The binder covers a surface of glutathione transferase that runs from a set of proline-rich loops and short helices to a helix bearing three phenylalanines, with charged side chains along its margins. The binder itself is a 72-residue miniprotein that meets this surface with three helices and adjoining loops. All structures and binding outcomes described here are computational predictions, and none comes from an assay.

Target sequence: MSMKLYGVPGSPCVRAAMLGLTEKGIDYELVTVPPPDLKAPEHLARHPFGRMPVLDHDGFMLYETQAILRYADQAFPGPQLEPATPHETARMNQIIGIVDWYLFHAWSSGISFERLIAPRFFGRPTNEAKVEAALPEAQRCAEALESLAAAPYLTGETLTLADLHLAPHYDYFRQTPEAGTILAGKSKLARWFGEMSRRDSVKAILQH

Starting binder: MRFAELRKILKSNLSPQEKAEKLIKAAEIAMQNEDADENSEEMKLITKIWRKLKEKIPNITDEELEEIVESA

Modelled complex:
Amino acid sequence: MSMKLYGVPGSPCVRAAMLGLTEKGIDYELVTVPPPDLKAPEHLARHPFGRMPVLDHDGFMLYETQAILRYADQAFPGPQLEPATPHETARMNQIIGIVDWYLFHAWSSGISFERLIAPRFFGRPTNEAKVEAALPEAQRCAEALESLAAAPYLTGETLTLADLHLAPHYDYFRQTPEAGTILAGKSKLARWFGEMSRRDSVKAILQH
Amino acid sequence: MRFAELRKILKSNLSPQEKAEKLIKAAEIAMQNEDADENSEEMKLITKIWRKLKEKIPNITDEELEEIVESA
């Protein structure tokens, strides 16, 4: 039986998948696919959109982080990562949707990469226009998540796929100057990430 | 300055093995998927650094570390 996860361990989407596999106690091999190789034919055969992560479980190929997390939860023993009630499940799915449709582009692509990666690693100045354009949506994401969040985890008492999906993006974003303003007063999210930070999986995977 | 975070690690008091491990982790953070930079010259260079580090570990020297980061 083999489990491989294709991607780069610095990617927040790959980290979300790694968190899920780790929380389920699933042993896996991380197979690094550097960004220049993402559009190569070998990787396009795994992921037709040339992105990451991709799961390979004994030849069952699966992309999209939310699909990977649900599969790992359903197909393997260990802690259940979906809540017990339809209301909490709906909230879980809603939060995952916010991350995939809005938050990835506003927080991670629009701000975190430009502040934390471009100048520090590439010597390329932050694209200030790109950051400025991302601010309204980044603010809306923070407000929506703060309004929706329960305690101690996003849907309530138990850790769910929503927590694992959001945490890597939040961890990068909180390091930016813009997050200092946008996350100010978002006390539920701050407490939530404090709770997440105590987990062994988060310590192992989101360390900088 | 290009690869400032990597150069900071090179100048640290860590052993060559510890430097290599930190450089690999730093490169992997920089290698996040961002479409605008996916095939940029900088992304290709950091990928080359990452590959050379992975090839040399665990038997790497400070001299080799400097060569890998400065020449790529």

Each design is made from, and compared with, the parent sequence, meaning the best one so far.

## Design 1: E5D and R51E

E5D with R51E is predicted to be unfavorable for binding. Binder Asp5 forms a salt bridge with target Arg120, but binder residues 4 and 5 lose their backbone hydrogen bonds to it. The charge reversal at binder position 51 also removes a salt bridge to target Asp37. Either loss may be responsible.

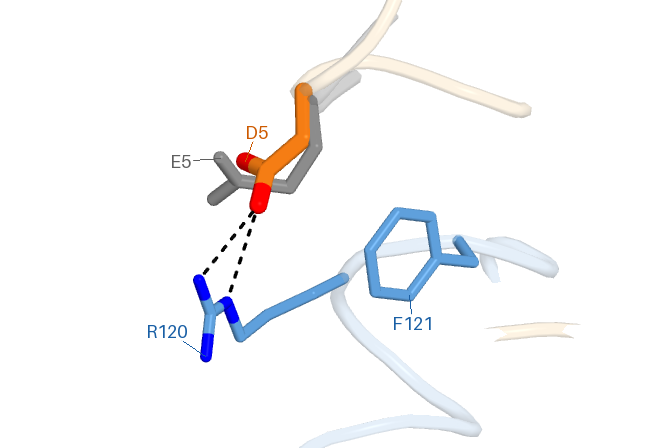
E5D near target Arg120 and Phe121, with the old side chain gray, the new one orange and target residues blue. The close-ups each come from a single predicted structure, whose polar contacts are dashed; only those that persist from model to model count as bonds in the text.

## Design 2: E5K and E34D

Relative to the parent sequence, E5K with E34D seems to leave predicted complex formation about the same, and neither edit is kept. Binder Lys5 loses a backbone hydrogen bond but still lies against target Arg120 and Phe121. Binder Asp34 pairs with target Lys130 while approaching target Glu114, so attraction and repulsion may cancel.

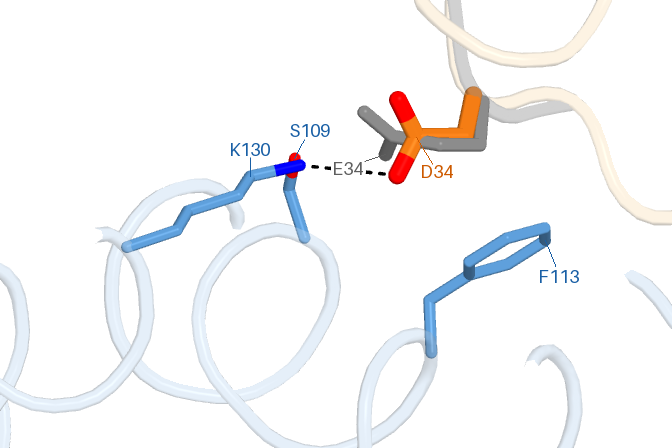
E34D near target Ser109, Phe113 and Lys130.

## Design 3: E28R and I29V

The variant with E28R and I29V shows a large loss of predicted affinity. In the parent sequence, these second-helix residues touch target Pro9 and Phe121, respectively. The variant cannot be placed reliably on the target, so its contacts offer no explanation.

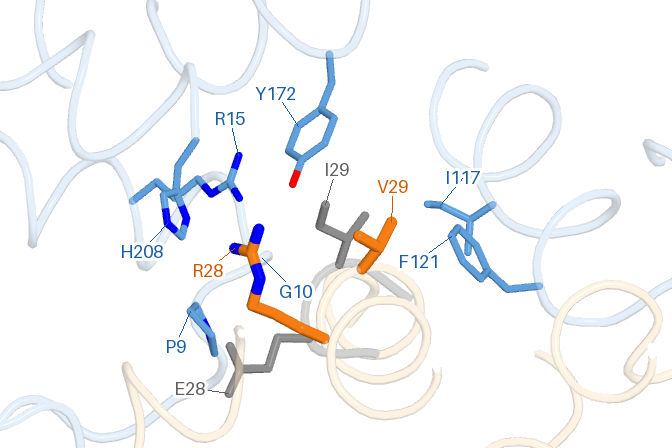
E28R and I29V near target Pro9, Phe121 and Tyr172.

## Design 4: E28A and N33H

After E28A and N33H, computed affinity is much lower. Binder Ala28 still reaches target Pro9, but binder His33 gives up the asparagine's contact with target Leu38. Binder Met31 and Trp50 both leave target Pro34, suggesting a disturbance that spreads beyond the edited sites.

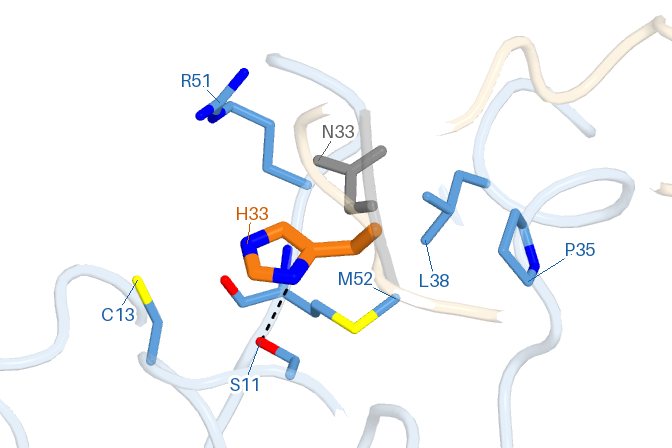
N33H near target Pro35, Leu38 and Arg51.

## Design 5: M31V and E38W

Introducing M31V and E38W sharply decreases predicted affinity. Binder Met31 originally spans target Val8, Pro34 and Pro35, while binder Glu38 pairs with target Lys39. Valine may be too short or tryptophan too bulky, but there is no dependable model of the complex to decide.

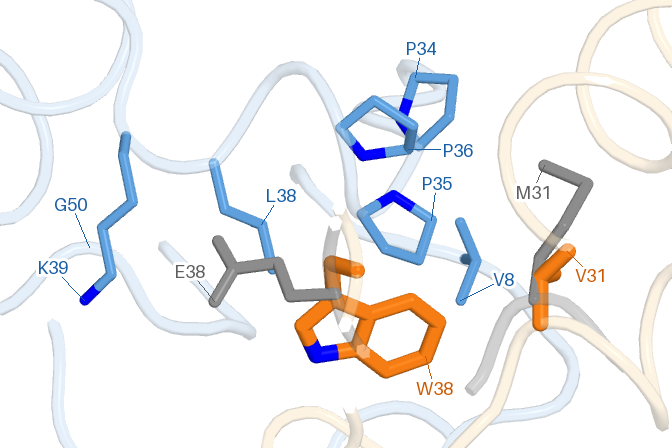
M31V and E38W near target Val8, Pro34, Pro35 and Lys39.

## Design 6: L6I and I29V

L6I with I29V is computed to be unfavorable. Binder Val29 keeps its contact with target Phe121, whereas binder Ile6 loses it, and the backbone hydrogen bond from binder Phe3 to that residue disappears. Isoleucine branches closer to the backbone than leucine, which may spoil the seating of the first helix.

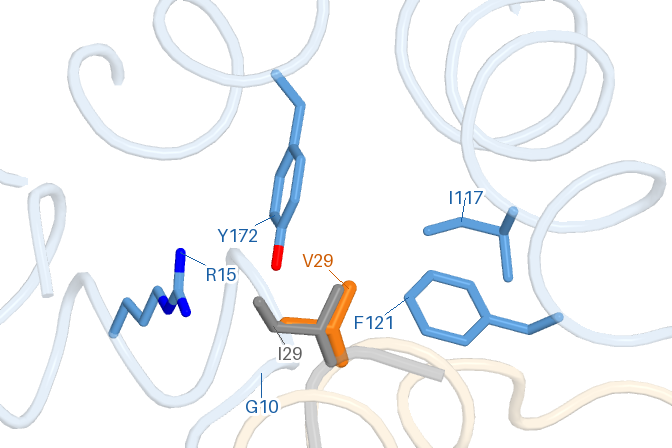
I29V near target Ile117, Phe121 and Tyr172.

## Design 7: E5Q and L6Y

Relative to the parent sequence, E5Q with L6Y seems to disfavor the modelled complex. Binder Gln5 still touches target Phe121, but binder Tyr6 finds no lasting partner. Backbone hydrogen bonds from binder Phe3 and Ala4 are lost, perhaps because the ring cannot fit where leucine does.

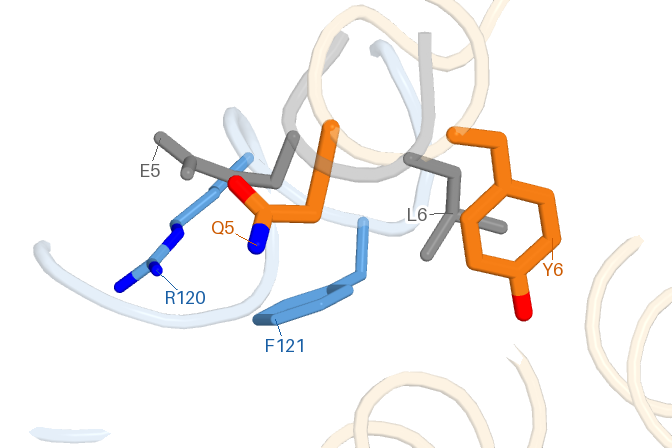
E5Q and L6Y near target Arg120 and Phe121.

## Design 8: M1E and E38A

The variant with M1E and E38A gains predicted affinity and becomes the parent sequence. Binder residue 1 only grazes the target, before and after. Binder Ala38 gives up packing against target Pro35 and the salt bridge to target Lys39, while binder Glu34 gains contact with target Ser109. The loop may settle better with a small residue, though the contacts do not clearly explain the gain.

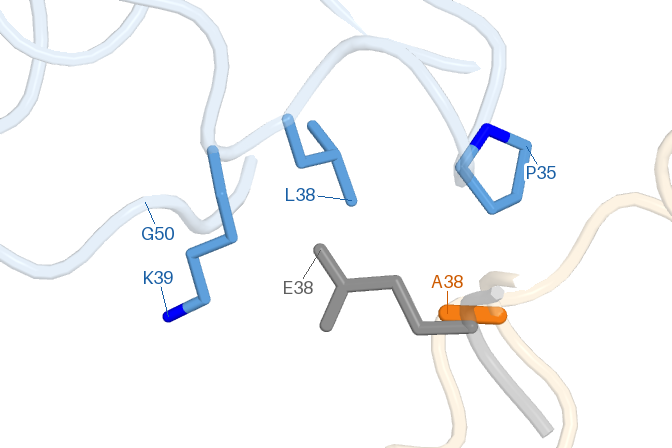
E38A near target Pro35, Leu38 and Lys39.

## Design 9: L6V and N33I

After L6V and N33I, predicted affinity is much lower. As with the other replacements of binder Leu6, its contact with target Phe121 vanishes along with the backbone hydrogen bond from binder Phe3. Binder Ile33 also moves from target Leu38 to target Phe113 and Phe122, so added hydrophobic contact may come at the cost of displacing the loop.

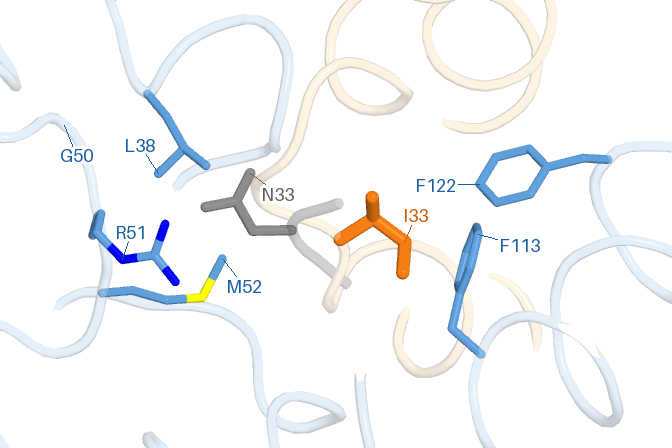
N33I near target Leu38, Phe113 and Phe122.

## Design 10: E1A and A26E

Introducing E1A and A26E decreases computed affinity. Binder residue 1 remains peripheral. Binder Glu26 meets target Phe121 as the alanine does, but a carboxylate beside a nonpolar ring probably pays for shedding water. Binder Glu34 also loses its hydrogen bond to target Ser109.

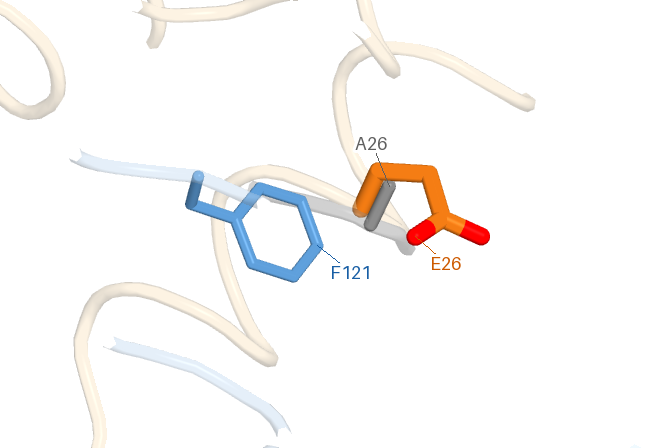
A26E near target Phe121.

## Design 11: Q32E and D37T

Q32E with D37T is predicted to be strongly unfavorable. Binder residue 32, now charged, leaves target Phe113 and lies along target Gly10, Ser11 and Pro12. Binder Thr37 keeps target Phe113 but loses target Phe122 and the salt bridge to target Arg124. The effects of the two edits cannot be separated.

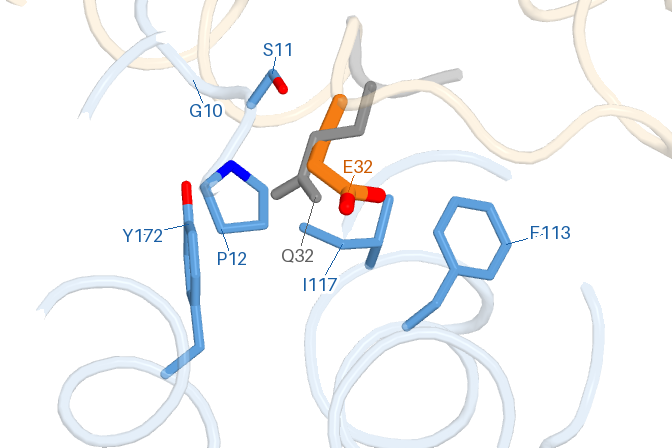
Q32E near target Gly10, Ser11, Pro12 and Phe113.

## Design 12: A26G and A38L

Relative to the parent sequence, A26G with A38L seems to strongly disfavor the modelled complex. Binder Gly26 lacks the methyl group that meets target Phe121 and may loosen its helix. Binder Leu38 adds contacts with target Pro35, Leu38 and Lys39, but neighboring binder Asp37 loses target Phe113 and Arg124, as though the loop were pulled aside.

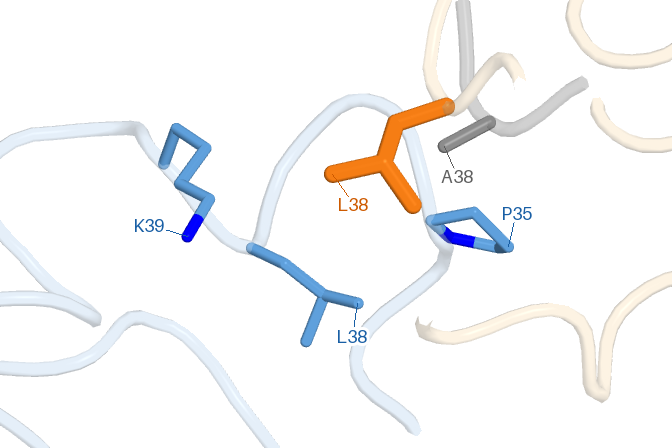
A38L near target Pro35, Leu38 and Lys39.

## Design 13: A4G and A30G

The variant with A4G and A30G shows a large loss of predicted affinity. Binder Gly4 retains its backbone hydrogen bond to target Arg120, but binder Gly30 only brushes target Phe121 and Phe122, and binder Leu6 loses its contact. Glycines in two helices probably weaken both packing and helical order.

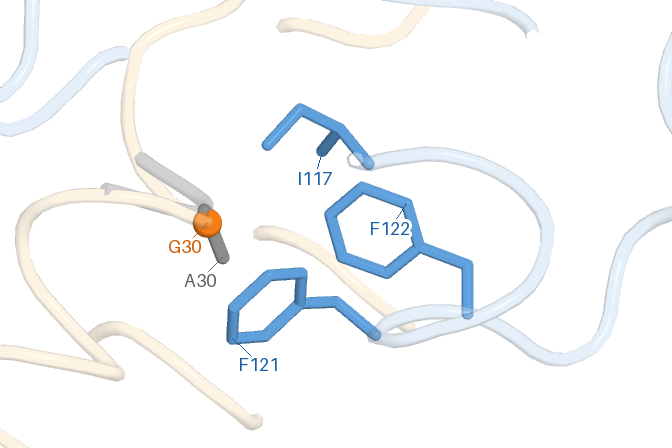
A30G near target Ile117, Phe121 and Phe122.

## Design 14: E1D and A30P

After E1D and A30P, computed affinity is lower. Binder Asp1 stays at the edge of the interface, and binder Pro30 retains contact with target Phe121 and Phe122. Binder Leu6 and Ala26, however, both leave target Phe121, plausibly because proline distorts the end of the second helix.

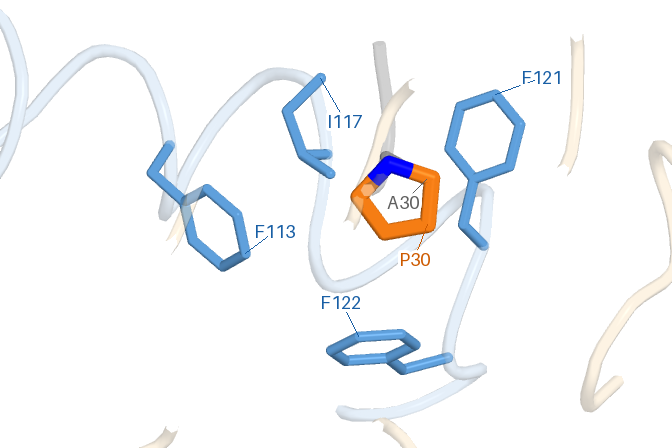
A30P near target Phe113, Phe121 and Phe122.

## Design 15: I29V and D37Y

Introducing I29V and D37Y increases predicted affinity, and both enter the parent sequence. Binder Asp37 pairs with target Arg124 but sits near the like charge of target Glu114. The tyrosine instead hydrogen-bonds to that glutamate and fits among target Phe113, Ala118, Phe122 and Arg124, while binder Glu42 takes over the salt bridge. Binder Val29 keeps target Tyr172 and gains target Phe121. The tyrosine offers a plausible explanation, but neither edit is tested alone.

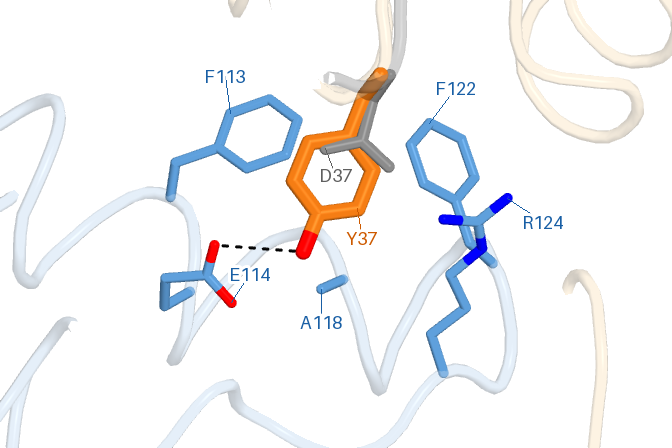
D37Y near target Phe113, Glu114, Ala118, Phe122 and Arg124.

## Design 16: F3Y and E34A

F3Y with E34A is predicted to be unfavorable. Binder Tyr3 preserves the phenylalanine's contacts with target Phe121. Binder Ala34 still touches target Phe113 but cannot hydrogen-bond to target Ser109 or pair with target Lys130, and binder Tyr37 loses some packing. These losses may account for the decline.

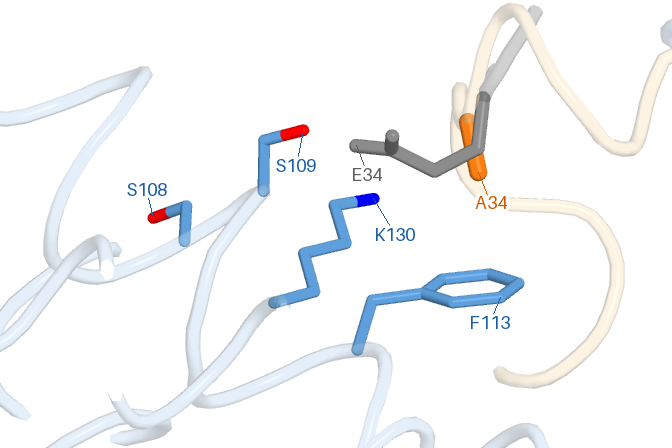
E34A near target Ser109, Phe113 and Lys130.

## What the target asks of a binder

Design 15 is the best overall. It carries M1E, I29V, D37Y and E38A, has a confidently modelled interface, and is predicted to bind far better than the starting binder.

Final sequence: ERFAELRKILKSNLSPQEKAEKLIKAAEVAMQNEDAYANSEEMKLITKIWRKLKEKIPNITDEELEEIVESA

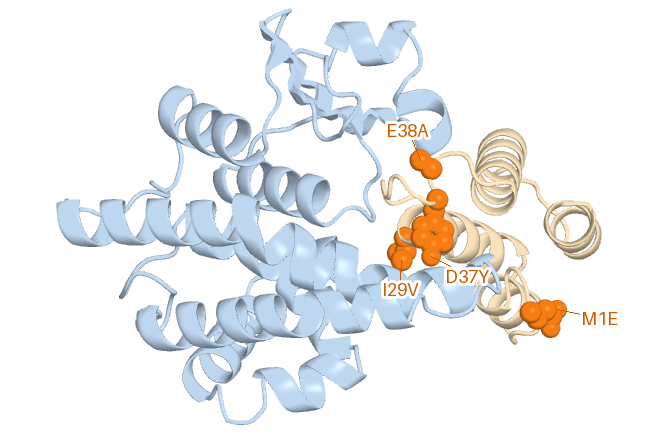
The whole final complex, with the target pale blue, the binder pale orange and side chains that differ from the start as orange spheres.

Because the edits come in pairs, preferences at single positions are inferences. The predictions favor a close nonpolar fit around target Phe121, supplied by binder Phe3, Leu6, Ala26, Val29 and Ala30, with backbone hydrogen bonds from binder residues 3 to 5 to target Arg120 and Phe121. On the proline-rich side, binder Met31, Met43 and Thr47 cover target Pro34 to Pro36, and binder Arg51 pairs with target Asp37.

In the binder's central loop, the predictions favor neutral amides at 32 and 33, an acid at 34 within reach of target Lys130, an aromatic hydrogen-bond donor at 37 facing target Glu114, and a small residue at 38. They argue against replacing binder Leu6, placing glycine or proline at the helical alanines that touch the target, adding negative charge at binder positions 26, 32 or 51, and putting bulky side chains at binder positions 33 or 38.